Researcher: A phenylalanine at the start of a helix marks this site on the exodeoxyribonuclease 7 small subunit from Planctomycetota. The binder is a 93-residue minibinder.

Target: MAKKTRKQAEDDSSEPLRFEEAASELESIIDRLEEGDIPLEESLEAYGRGRALLTRCRSILDAAATEIAEVELDADASDAGEDA

Starting binder: SMRESERRQEKLVRKLDAKGLKENSEEAARIIEENRKEAGLTIDEYIALAKEEIAENEEIAASGGPAARLRALFFIAGNEMEIAVLEILKARR

Modeller: Every structure and outcome here is predicted, and none rests on a binding measurement.

Researcher: Take E10F/K22V, that is, E10->F/K22->V. Binder E10 has no steady contact, while K22, in a loop, rests against target E67.

Modeller: It scores level with the start, which stays the incumbent, our running best. The pose shifts, F10 meets target E27, and V22 touches A64 and E67, with no net benefit.

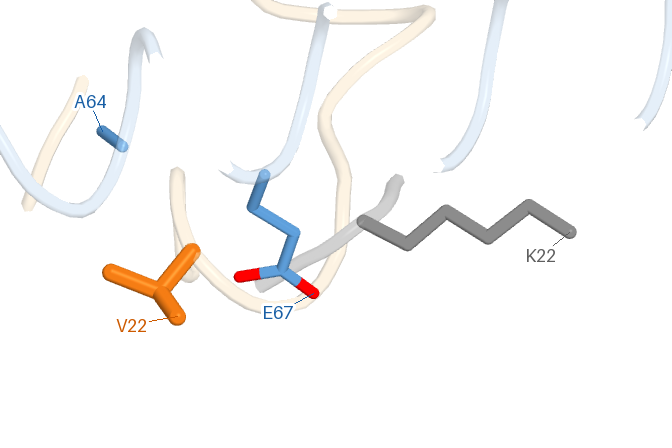
K22->V beside target A64 and E67, with the old side chain gray, the new orange and target residues blue. Only one of the repeated predictions is pictured each time, with dashes for its possible hydrogen bonds; the text counts only contacts that most of the models share.

Researcher: What about V13->L, in the first helix, where valine touches target F19?

Modeller: The calculation has no real preference, so the incumbent stays. The binder shifts, and L13 finds no steady partner.

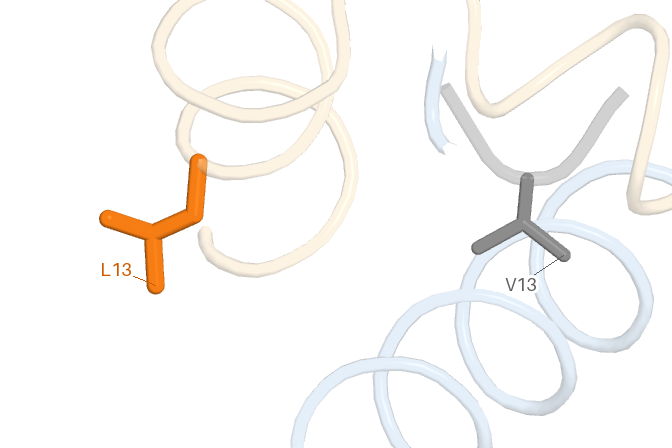
V13->L, with no target residue near enough to draw.

Researcher: And D17->Q/R93->Q? D17, in the first helix, touches target R18, and the terminal R93 has no steady contact.

Modeller: This variant scores above the start and becomes the incumbent. In a shifted pose, Q17 lies against target E20, while Q93 stays free. Removing a negative charge near that glutamate may help, though the edits are not separated.

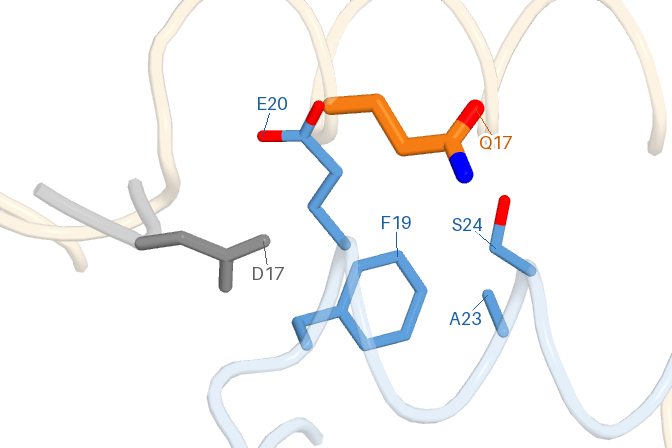
D17->Q with target F19, E20, A23 and S24.

Researcher: In the fourth helix, binder F74 sits among target F19, L26, L54 and C57. What does F74->L do?

Modeller: It scores far below the incumbent, with no reliable placement of the binder. Leucine is probably too small for this hydrophobic pocket.

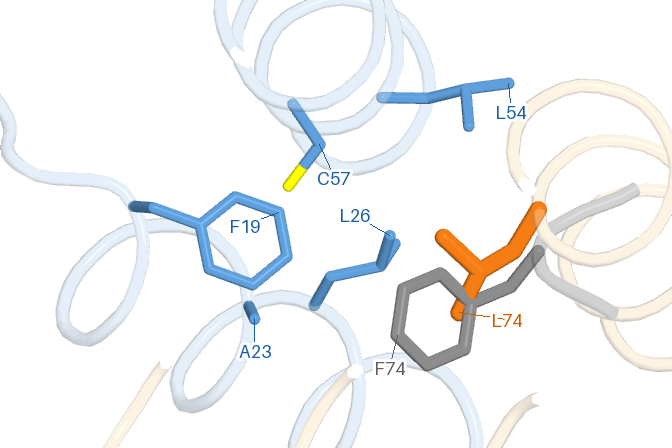
F74->L with target F19, A23, L26, L54 and C57.

Researcher: How about R69->E, in the same helix? The arginine touches and hydrogen-bonds to target Y47, close to target R51.

Modeller: The calculation strongly favors it, and it is carried forward. E69 keeps both interactions with Y47, so the gain likely comes from replacing a repelling charge near R51 with a complementary one.

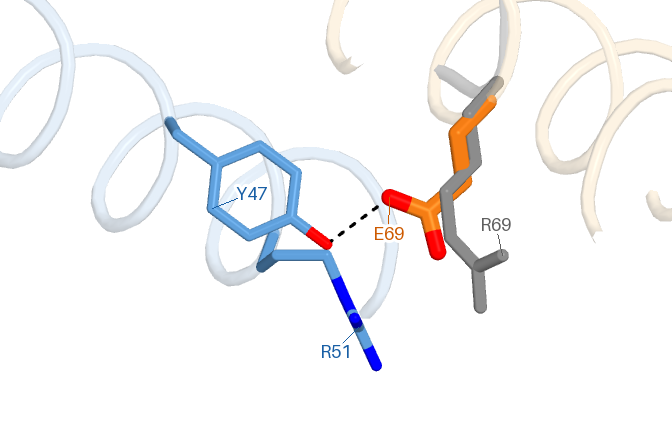
R69->E with target Y47 and R51.

Researcher: And F74->L on this background, where the ring touches target F19, A23, L26, L54 and C57?

Modeller: It scores below the incumbent. Leucine reaches only L26 and L54, which suggests a partly empty pocket.

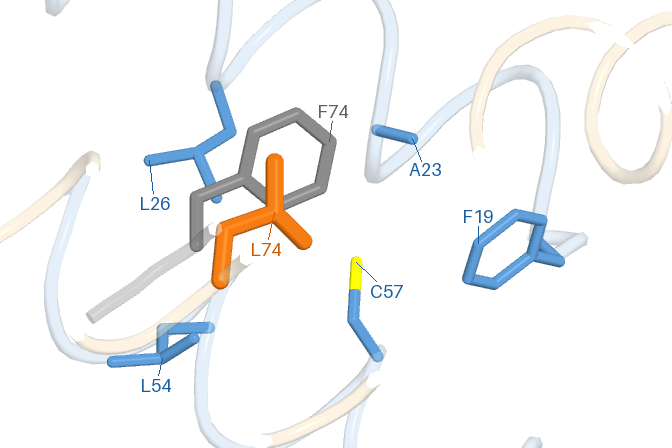
F74->L amid target F19, A23, L26, L54 and C57.

Researcher: Consider E26->L/R92->W. E26, in the second helix, touches target V71, and R92, ending the fourth, forms a salt bridge with target E72.

Modeller: The pair is strongly disfavored. L26 still touches V71, while W92 lies against target I68 and hydrogen-bonds to E72. A bulky ring may suit this acidic spot poorly, but either edit could be responsible.

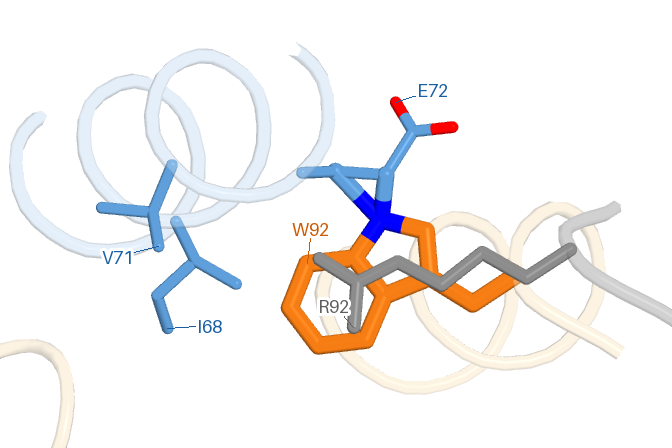
R92->W with target I68, V71 and E72.

Researcher: What of L16->A/P66->S? L16, in the first helix, contacts target F19, and P66, early in the fourth, contacts target Y47.

Modeller: That scores far below the incumbent. S66 still meets Y47, but A16 no longer reaches F19, and binder L21 loses target A64. Reduced hydrophobic cover is a plausible cause, as is losing proline's rigidity.

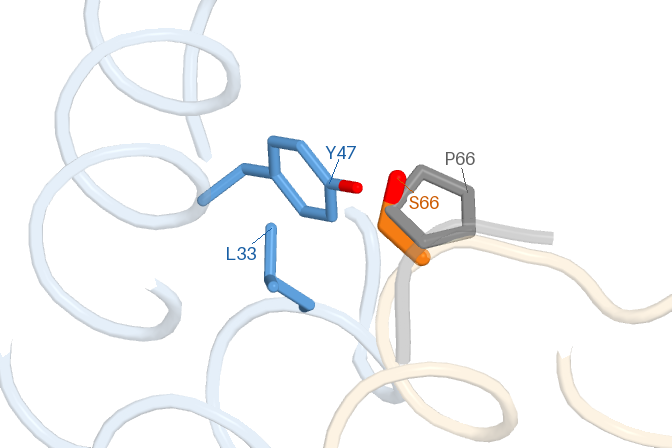
P66->S with target L33 and Y47.

Researcher: And Q17->D/L73->R? Q17 now touches target F19, E20 and A23, and L73, in the fourth helix, touches target L54.

Modeller: The calculation disfavors it. D17 puts a negative charge beside target E20, and R73 sets a charged side chain against hydrophobic L54. Either mismatch could account for the result.

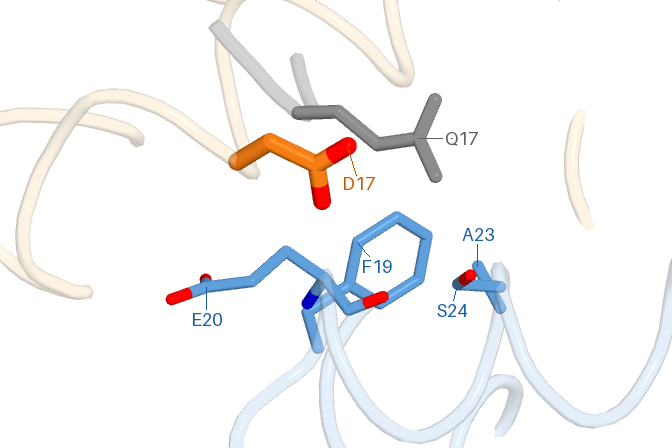
Q17->D with target F19, E20, A23 and S24.

Researcher: What does R92->Y do alone, replacing the salt-bridge partner of target E72?

Modeller: It scores far below the incumbent. Y92 touches E72 without pairing charges, and distant contacts go, including binder L16 with target F19. An aromatic ring here seems to disturb how the whole binder sits.

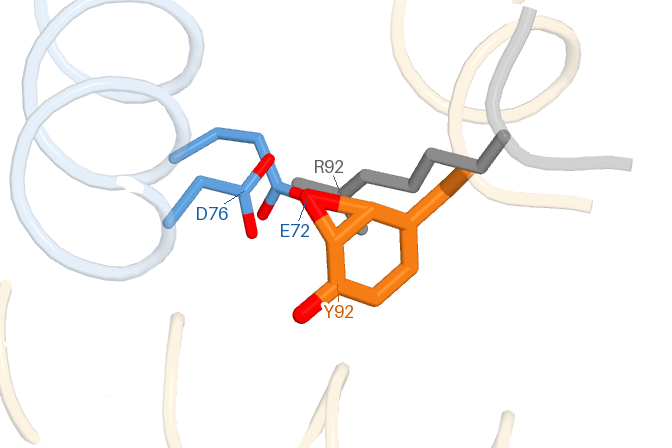
R92->Y with target E72 and D76.

Researcher: Take A29->F/A67->N. A29, in the second helix, faces target I68, and A67, in the fourth, faces target L33 and E34.

Modeller: This is heavily disfavored, and no dependable pose emerges. One or both positions may lack room for a larger side chain.

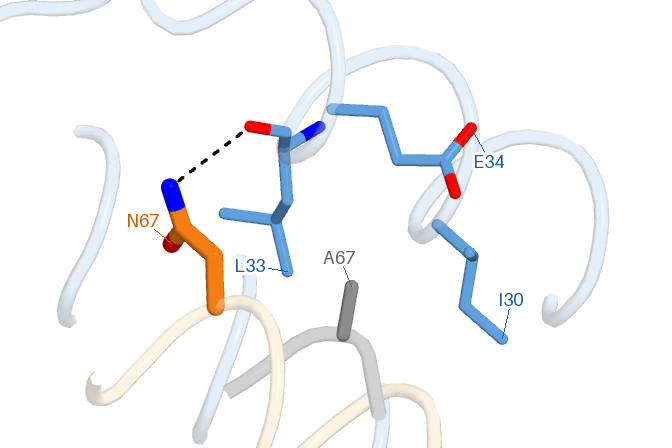
A67->N with target I30, L33 and E34.

Researcher: How does Q17->E fare, given the glutamine's contacts with target F19, E20 and A23?

Modeller: It scores below the incumbent. E17 keeps only E20 and sits near target E27. Glutamate is nearly the same shape as glutamine, so charge repulsion is the likely cause.

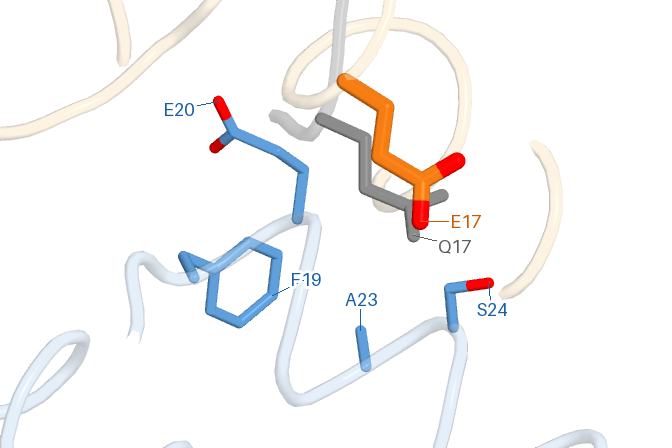
Q17->E with target F19, E20, A23 and S24.

Researcher: And L16->V, where the leucine rests on target F19?

Modeller: The calculation strongly disfavors it. V16 still touches F19, though binder S25 loses its hydrogen bond to target E67. The contacts hardly explain so large a drop. Valine's shorter reach and weaker preference for helices may contribute.

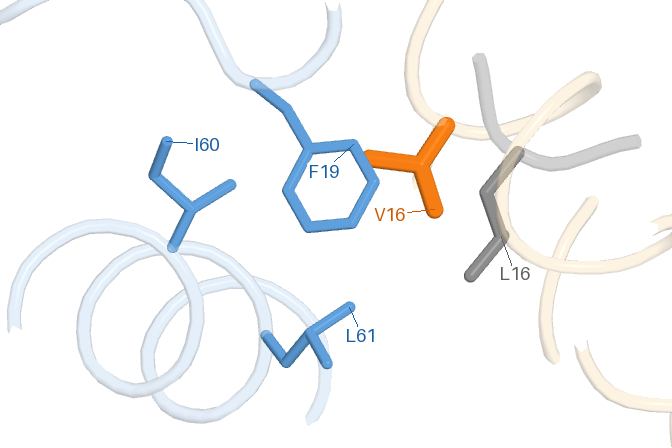
L16->V with target F19, I60 and L61.

Researcher: What about S25->L/A84->L? S25, in the second helix, hydrogen-bonds to target E67 and touches I68. Binder A84, in the fourth, just grazes target A65.

Modeller: The variant scores far below the incumbent and cannot be placed with confidence. Leucine cannot make serine's hydrogen bond, and extra bulk at either position may crowd the target helix.

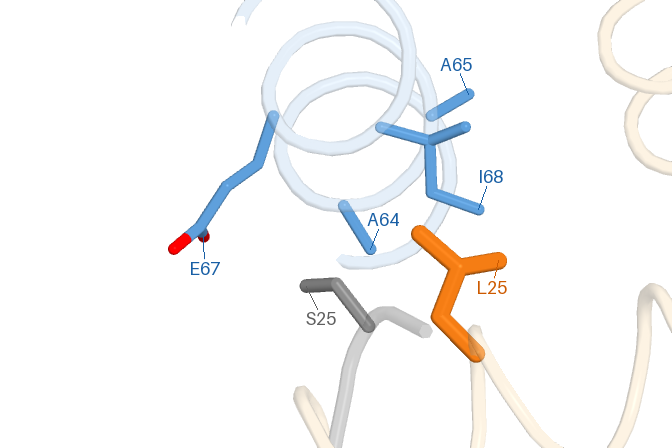
S25->L with target A64, A65, E67 and I68.

Researcher: And K22->E/R92->N? K22 has no steady contact in the incumbent, while R92 pairs with target E72.

Modeller: It scores above the incumbent and replaces it. E22 forms a salt bridge with target R18, touches I60 and hydrogen-bonds to the backbone of F19. Binder E23 also pairs with R18. N92 hydrogen-bonds to target E72, including its backbone, and touches D76. The acidic loop probably suits R18, while a small polar residue may stand in for arginine at 92.

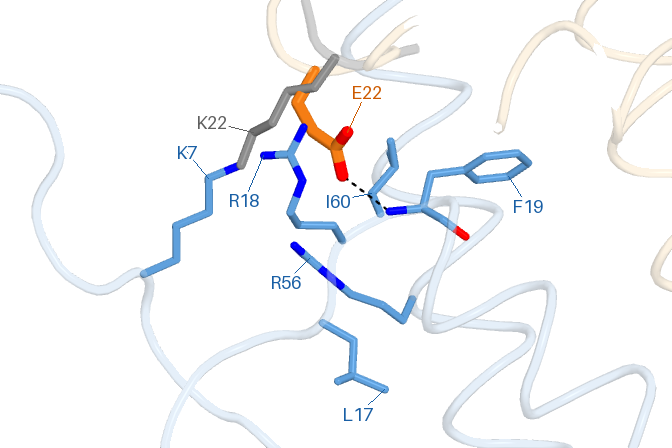
K22->E with target R18, F19, R56 and I60.

Researcher: Consider E23->Q/F74->L. E23 pairs with target R18, and F74 fills the pocket beside target F19.

Modeller: The calculation strongly disfavors the pair. Q23 loses the salt bridge, and L74 again reaches only target L26 and L54. That fits the earlier leucine variants, leaving the share of Q23 uncertain.

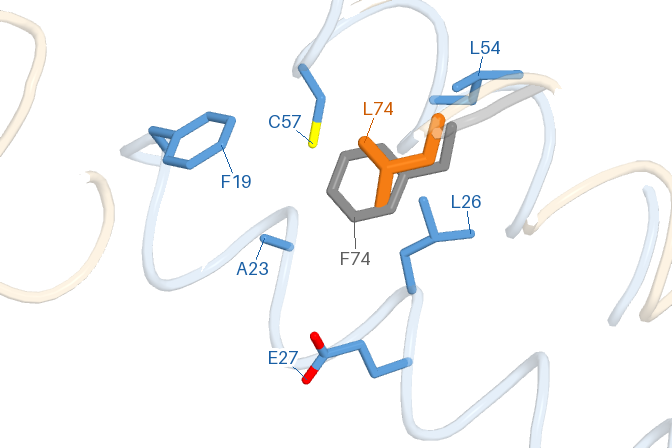
F74->L with target F19, A23, L26, L54 and C57.

Researcher: What about E22->K, replacing the glutamate that engages target R18, F19 and I60?

Modeller: It scores below the incumbent. K22 has no steady partner, and binder E23 loses R18 too. With N92 unchanged, this isolates a benefit of glutamate at 22, probably from charge complementarity.

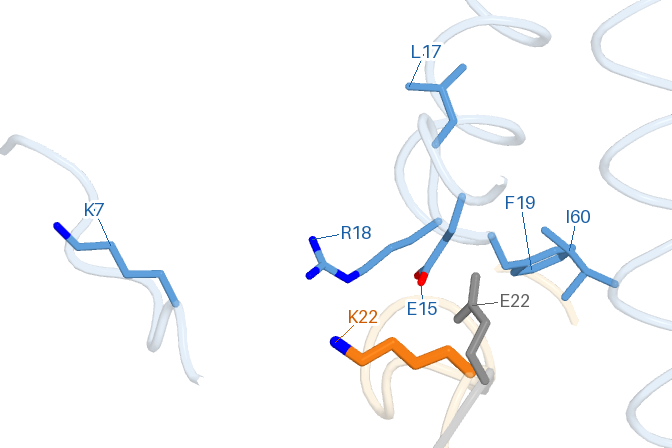
E22->K with target L17, R18, F19 and I60.

Researcher: Which design is best overall?

Modeller: The one carrying D17->Q/K22->E/R69->E/R92->N/R93->Q. It scores far above the start, and its interface is predicted with confidence.

Final binder: SMRESERRQEKLVRKLQAKGLEENSEEAARIIEENRKEAGLTIDEYIALAKEEIAENEEIAASGGPAAELRALFFIAGNEMEIAVLEILKANQ

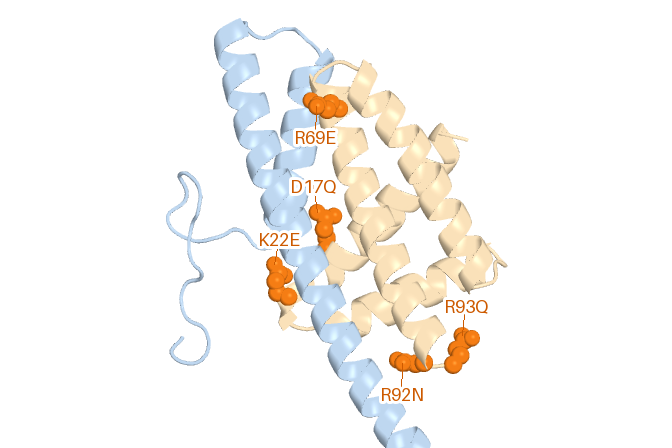
The final complex, with the target pale blue, the binder pale orange and changed side chains as orange spheres.

Researcher: What does this target want from a binder?

Modeller: The predictions favor a hydrophobic center, with binder F74 filling the pocket of target F19, A23, L26, L54 and C57, and binder L16 covering F19. Binder L70, L73, M81 and V85 extend the nonpolar face along the fourth helix.

Around that center, they favor glutamate at binder 69, near target R51, and an acidic loop at 22 and 23, beside target R18. Neutral glutamine suits 17, opposite target E20, and asparagine or arginine suits 92, against target E72.

They disfavor smaller side chains at binder 16 and 74, acids at 17, positive charges at 22 and 69, and aromatic rings at 92. Keeping 25, 29, 67 and 84 small also looks preferable, though that evidence comes only from paired edits.